Interviewer: The design is a nanobody against an archaeal thioredoxin-like fold domain-containing protein.

The target sequence is: MRVSNDVLREIEITFFFTPDCESCEEVYEFIEENLERISTEIGVKVTLKPIEVFSHLSIAEELGIVAVPSILIGKRMIIGSKEKSELIDEIKEAIKEVVESE

The starting binder is: QVQLQESGGGLVQAGGSLRLSCAASGRTDSISLVAWFRQTPGKEREFVAAIILSSGNTLYADSVKGRLTISRGNAKNTVSLQMNVLKPDDTAVYYCAALAKGPPDYYLYWGQGTQVTVSS

Co-folded model of the target and the binder:
């Protein structure tokens, strides 16, 4: 039995940021530029959802967000910026964890 | 490390004014933005206003435009929230927050809050 691309797994990356956060802007753009490559390499559809902390404080507090940028994938929180290659690798690992646990 | 202390809260009649102050200590040179939030019991803490310290640019929630003004305070490392034409709906605990650089990240620090009570 084979499934069609209609069954392609969708994994959401949630990106927490604030106003006046230059590294947030840089990191967001970097992830956005790499979404298609990550999706292709892992075989899932990866989407990016920005959440502004000041306007969504209850969600940020519930998740324990104390720094920006912070990135949530499944249950894994990636706090802060990393070197670009390290960040993409960690994102891929977190996505793989979600795919493998479900 | 950044510590914040609010002051200036209290009881005021509707139509009156209060000036809140947020005093910062510790690594104050790392602070890029100071914000005010407020919370009533049983509700989510909501954004009120922010000031970007490098530019002086300000941001306001729609609910407070024209009545509340955020600015740098007169004392070193302070930010003020001038509150005019106060309404009973402005009754809340007001929290100061600071966004501080800890490269490569930014960290959010909170004060302990000051009560503002507006009576009819």
């Amino acid at each position: 039995m084979r499934v069609s691309n209609d069954v392609l797994r969708e994994i959401e990356i949630t990106f927490f940021f604030t106003p006046d956060c230059e590294s947030c802007e840089e990191v967001y753009e970097f992830i956005e530029e790499n979404l298609e490559r990550i999706s292709t390499e892992i075989g899932v559809k990866v989407t990016l959802k920005p959440i502004e902390v000041f306007s969504h404080l209850s969600i940020a507090e519930e998740l324990g967000i104390v720094a920006v940028p912070s990135i949530l994938i499944g249950k894994r929180m990636i706090i802060g910026s990393k070197e670009k290659s390290e960040l993409i690798d960690e994102i891929k690992e977190a996505i793989k964890e979600v795919v493998e646990s479900e | 490390q950044v510590q914040l202390q609010e002051s200036g809260g209290g009881l005021v009649q509707a139509g009156g004014s209060l000036r809140l102050s947020c005093a910062a200590s510790g690594r104050t040179d790392s602070i890029s933005l100071v914000a005010w939030f407020r919370q009533t019991p049983g509700k989510e803490r909501e954004f009120v206003a922010a000031i970007i310290l490098s530019s002086g640019n300000t941001l306001y929630a729609d609910s407070v435009k024209g009545r509340l003004t955020i600015s740098r305070g007169n004392a070193k490392n302070t930010v003020s929230l001038q509150m005019n034409v106060l309404k009973p709906d402005d009754t809340a605990v007001y929290y100061c927050a600071a966004l501080a650089k800890g490269p490569p990240d930014y960290y959010l620090y909170w004060g302990q809050g000051t009560q503002v009570t507006v009576s009819s």

How does it sit?

Designer: Its CDR3 loop lies along the target, with Y106 and L108 making backbone hydrogen bonds to target V68 and V66. Framework residues F37, F47 and W110 cover target F54 and L57, while CDR1 and CDR2 meet the target loop carrying P19 and D20. Numbering is sequential along each chain and follows no antibody scheme. However plausible, these structures and binding effects are computed, not measured.

Interviewer: Binder L53, in CDR2, has no stable contact with the target. With L53Q, is binding tightened or loosened?

Designer: Loosened, by the look of the prediction. Glutamine makes no stable contact either, so the contacts don't explain the loss.

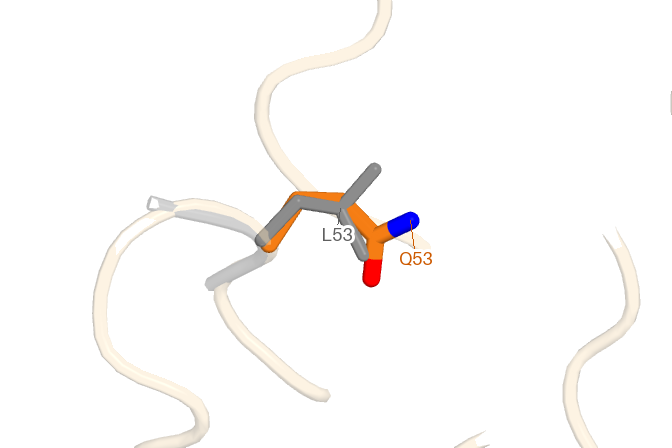
L53Q has no target residue near enough to draw; close-ups show the old side chain in gray, the new one in orange and target residues in blue. In every panel, a dashed line is a polar contact in that particular model; the text counts only contacts that most of the models share.

Interviewer: Binder I52 rests against target D20. Would the nanobody bind better or worse after I52H?

Designer: Far worse, as modelled. The mutant has no reliable placement on the target. Perhaps the ring is too bulky for the space beside D20.

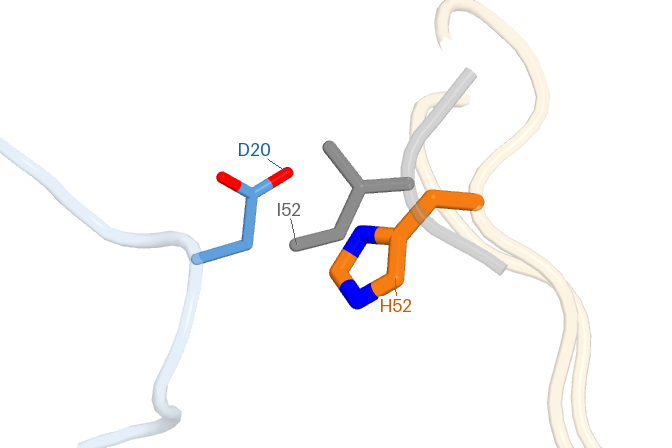
I52H is shown with target D20.

Interviewer: In terms of binding, is I52R, at that same spot by target D20, an improvement or a regression over the parent sequence?

Designer: A large predicted regression, again without a trustworthy bound structure. Arginine could pair with aspartate in principle, but it may be too long to do so here.

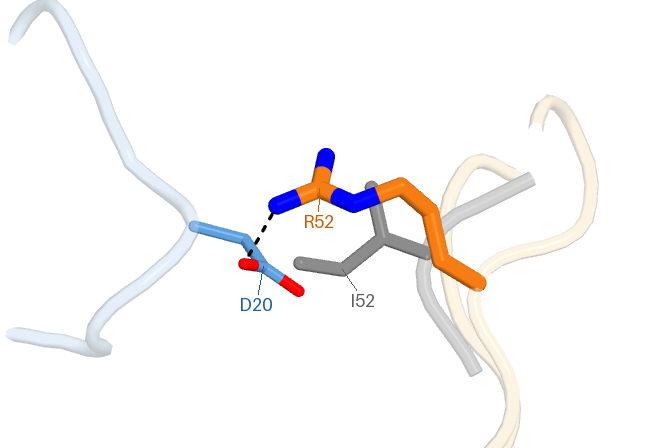
I52R is shown with target D20.

Interviewer: Binder S54 has no lasting contact. P104 touches target S81 and bonds to S23 through its backbone, and L108 leans on target F54. Give me a call on S54R, P104R and L108F together: keep, cut, or indifferent?

Designer: Indifferent; predicted binding is about flat, so the parent sequence stays. R54 finds no steady partner. R104 adds a hydrogen bond to the target's S81 backbone and a salt bridge to E83, and F108 spreads over target T18, V53, F54 and V66 through V68. The added contacts bring no net gain, possibly because the mutations offset one another.

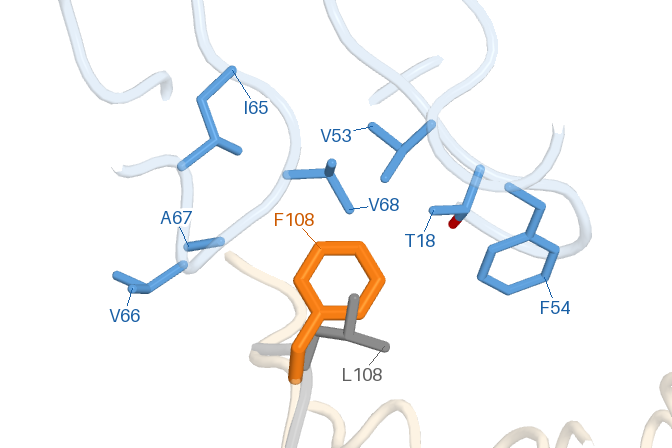
L108F is shown with target T18, V53, F54 and I65 through V68.

Interviewer: Binder S32, in CDR1, only grazes target D20. How should the S32K mutant rank against the parent sequence in binding?

Designer: Far below it, the prediction says. No convincing complex emerges. Lysine's long side chain may fit poorly here despite its complementary charge.

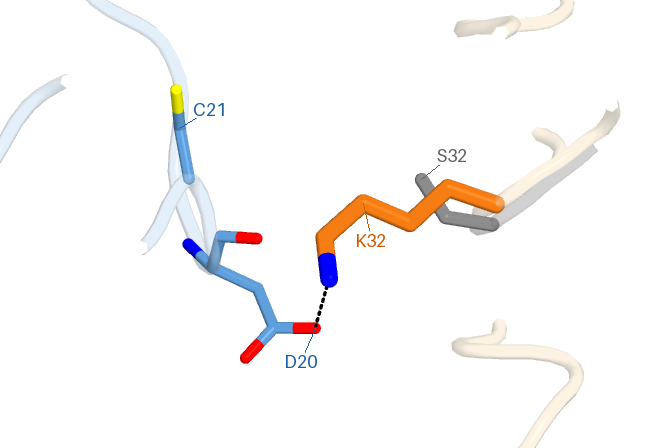
S32K is shown with target D20 and C21.

Interviewer: Besides S32 near target D20, the binder has L99 against target T18, and D105 touching target G80 and bonding to the S81 backbone. With S32R, L99N and D105N, is binding tightened or loosened?

Designer: Greatly loosened, as computed, and the binder's position becomes uncertain. Arginine may share lysine's difficulty at 32, and L99N removes a hydrophobic side chain, but neither can be singled out.

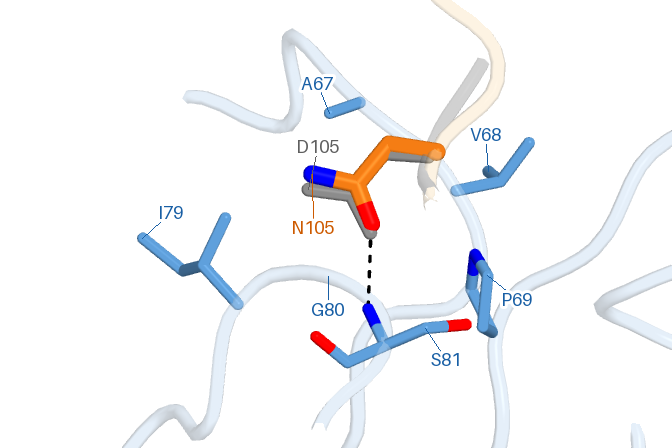
D105N is shown with target A67 through P69 and I79 through S81.

Interviewer: Binder L33 touches target P19 and F54, I52 meets D20, and Y106 lies on C21. Would binding be better or worse after L33F, I52F and Y106W?

Designer: It is expected to be much worse. There is no dependable structure to inspect, but every mutation enlarges an interface side chain, so crowding is plausible.

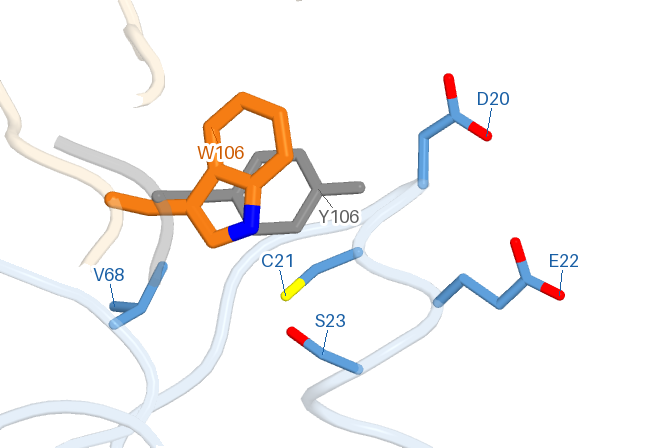
Y106W is shown with target D20 through S23 and V68.

Interviewer: Binder L59 also touches target P19, near the contacts of L33 and I52. Is the mutant with L33E, I52Q and L59F an improvement or a regression?

Designer: A large regression in predicted binding, with no settled placement. A negative charge between hydrophobic F54 and acidic D20 on the target could be costly, though the other mutations may contribute.

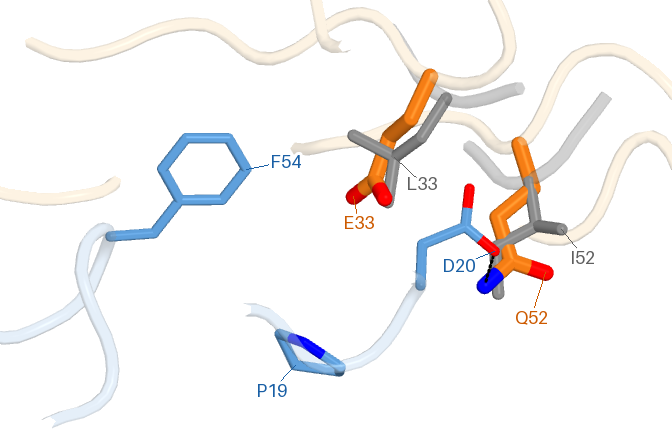
L33E and I52Q are shown with target P19, D20 and F54.

Interviewer: Binder Y106 covers target C21 and pairs with the V68 backbone. Your call on Y106S: keep, cut, or indifferent?

Designer: Cut; modelled binding worsens. Serine retains the backbone bond but loses the C21 contact, suggesting that the ring's packing matters too.

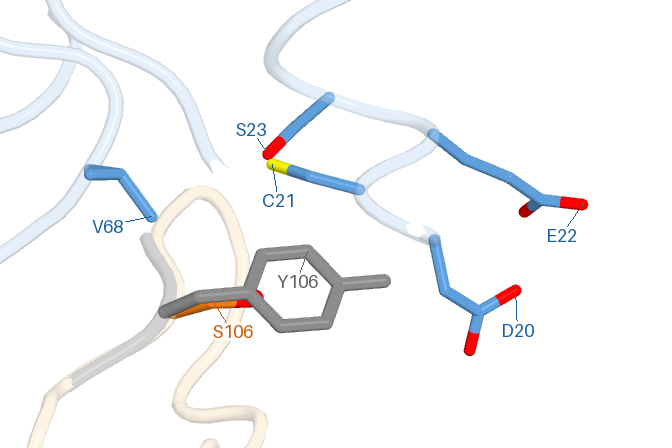
Y106S is shown with target D20 through S23 and V68.

Interviewer: Binder D105 sits on target G80 and bonds to the S81 backbone. How should the D105S mutant rank in binding?

Designer: Above the parent sequence in the prediction, so D105S is carried forward. Serine only brushes target S23, A67, V68 and S81, so contacts alone don't explain the gain. A small, neutral residue may avoid the cost of partly burying a charge between target loops.

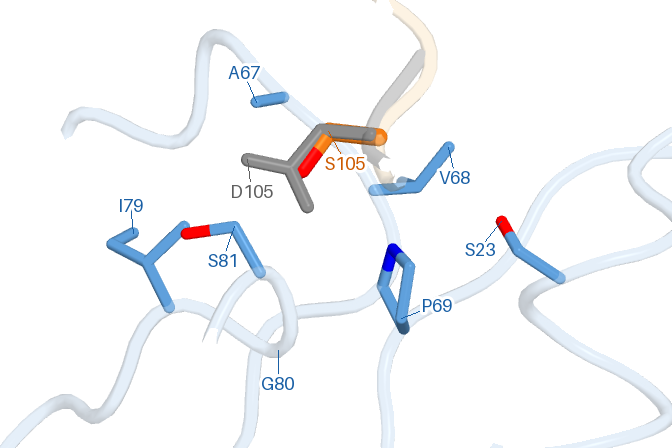
D105S is shown with target S23, A67 through P69 and I79 through S81.

Interviewer: In this parent sequence, S32 hydrogen-bonds to target D20, P104 still meets S23 and S81, and L108 still meets F54 and V66. With S32H, P104Y and L108F, is binding tightened or loosened?

Designer: Tightened, going by the prediction, and all three join the parent sequence. H32 bonds to both the side chain and backbone of target D20. Y104 rests on S81 without the S23 bond. F108 keeps the V66 backbone bond and trades F54 for T18, V53 and V66 through V68, while binder L33 loses target P19. A firmer hold on D20 or fuller hydrophobic packing could help, but this mutant can't separate them.

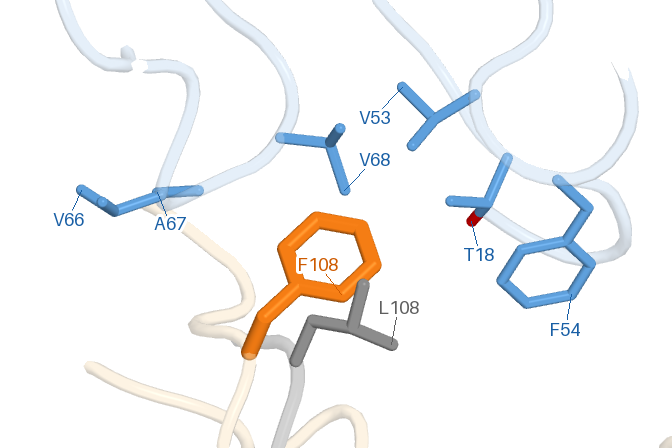
L108F is shown with target T18, V53, F54 and V66 through V68.

Interviewer: Binder H32 now holds target D20. Would binding be better or worse after the reversion H32S?

Designer: Far worse, as predicted, so H32 stays. Serine makes no steady contact in this setting. That isolates histidine as important here, probably because it reaches D20 without the length of lysine or arginine.

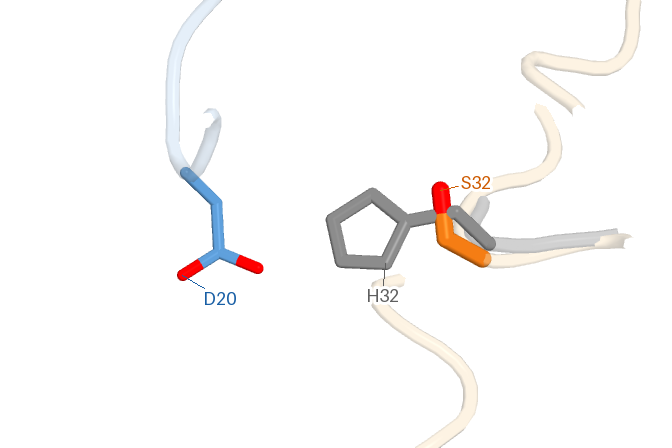
H32S is shown with target D20.

Interviewer: Binder I52 still lies against target D20. Is the I52T mutant an improvement or a regression?

Designer: An improvement in computed binding, and it becomes the parent sequence. T52 hydrogen-bonds to D20, while H32 keeps only its bond to that residue's backbone. Binder Y104 gains target G80, and F108 loses T18. Threonine is branched like isoleucine but smaller and carries a hydroxyl, which likely suits a cramped spot beside a carboxylate.

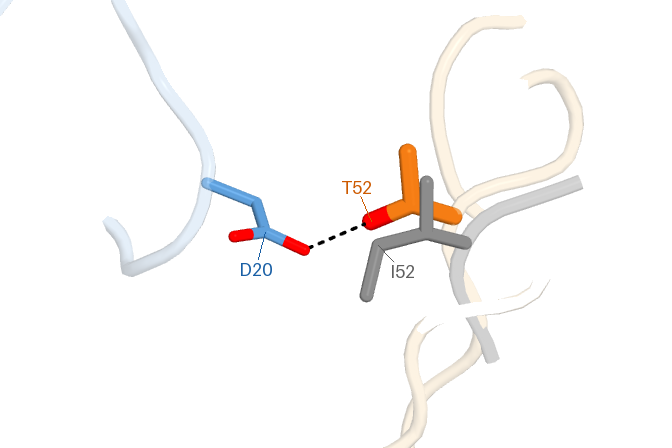
I52T is shown with target D20.

Interviewer: Binder L33 now touches just target F54. Give me a call on L33F alone: keep, cut, or indifferent?

Designer: Cut; predicted binding worsens sharply. F33 still touches F54. Elsewhere, binder S105 gains a bond to the target's V68 backbone, F108 regains T18, and Y107 loses V66. Those shifts hardly explain so large a loss, though the ring may disturb how the binder seats.

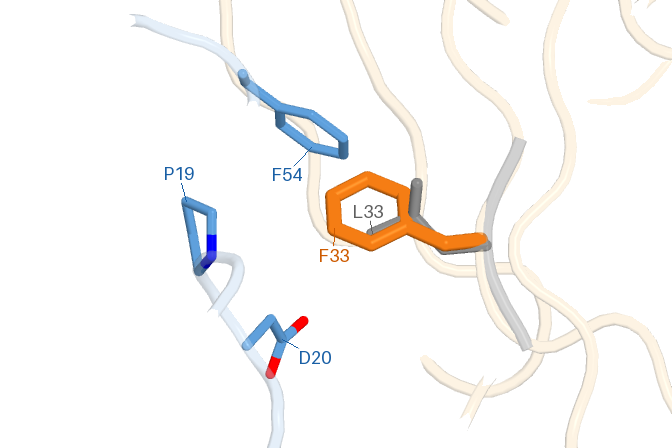
L33F is shown with target P19, D20 and F54.

Interviewer: In the parent sequence, S105 now bonds to the backbone of target P69. Where should the S105Y mutant rank?

Designer: Below the parent in expected binding. Tyrosine contacts target A67, I79 and G80 but gives up the P69 bond. Binder F108 picks up T18, while L99 loses target V68 and Y104 loses G80. The larger residue seems to gain its contacts at its neighbours' expense.

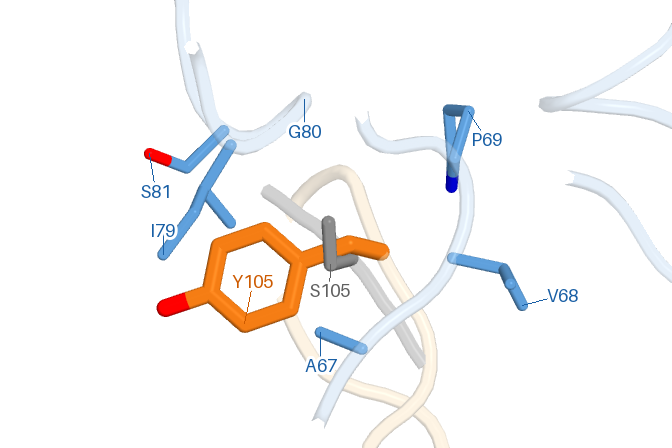
S105Y is shown with target A67 through P69 and I79 through S81.

Interviewer: Binder L99 touches target T18, F54 and V68, S105 bonds to P69, and Y107 covers V66 and A67. With L99I, S105I and Y107D, is binding tightened or loosened?

Designer: Loosened a great deal, as modelled. I99 misses V68, I105 swaps the P69 bond for contact with A67, I79 and G80, and D107 only skims V66 and A67. Binder Y106 gains packing against V68, Y104 loses G80, and F108 exchanges A67 for T18. Replacing a ring with a charge over hydrophobic residues is a likely cost, but no mutation is isolated.

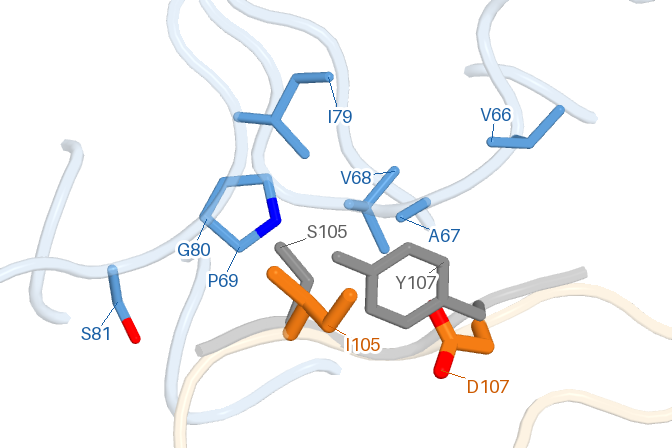
S105I and Y107D are shown with target V66 through P69 and I79 through S81.

Interviewer: Binder F108 nestles against target V53 and V66 through V68. Would binding be better or worse after F108V?

Designer: Far worse, according to the prediction. Valine keeps the backbone bond but reaches only V66. Binder L99 loses V68 and Y107 loses V66, although Y106 gains packing against V68. Valine is probably too short to fill this hydrophobic site.

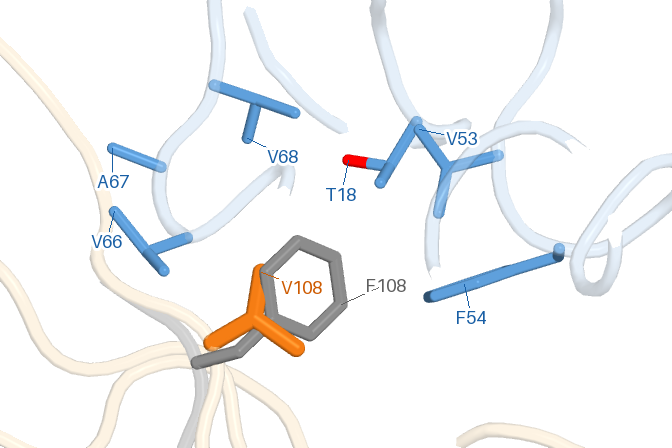
F108V is shown with target T18, V53, F54 and V66 through V68.

Interviewer: Which design comes out best overall?

Designer: The one carrying S32H, I52T, P104Y, D105S and L108F. It is predicted to bind far better than the start, with a confidently modelled interface.

Its sequence is: QVQLQESGGGLVQAGGSLRLSCAASGRTDSIHLVAWFRQTPGKEREFVAAITLSSGNTLYADSVKGRLTISRGNAKNTVSLQMNVLKPDDTAVYYCAALAKGPYSYYFYWGQGTQVTVSS

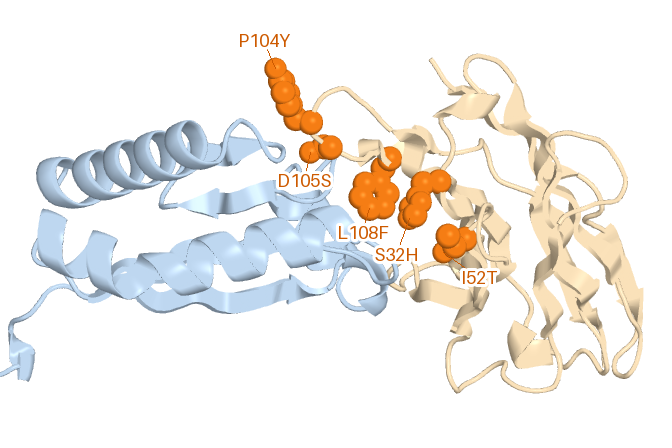
The whole final complex is shown with the target in pale blue, the binder in pale orange and the side chains that differ from the start as orange spheres.

Interviewer: What does this target want from a binder?

Designer: The predictions favor a CDR3 that pairs its backbone with target V66 and V68 and covers the nearby surface with rings: Y106 on target C21, Y107 on V66 and A67, and F108 reaching V53. Binder position 105 does best small and neutral, with serine bonding to the target's P69 backbone. Binder L99 contacts target T18, F54 and V68, and Y104 lies along G80 through K82, though neither position is tested alone.

At target D20, they favor compact hydrogen-bond donors, namely histidine at binder position 32 and threonine at 52. Target F54 and L57 stay covered by binder L33, F37, F47 and W110, flanked by binder E44 bonding to S58 and R45 pairing with E61. The framework contacts persist from the start, but their importance is untested.

The predictions disfavor lysine at binder position 32, histidine or arginine at 52, glutamine at 53, phenylalanine at 33, tyrosine at 105, and small replacements for the rings at 106 and 108. They favor a side chain sized to its site over one that merely offers an opposite charge or more contacts.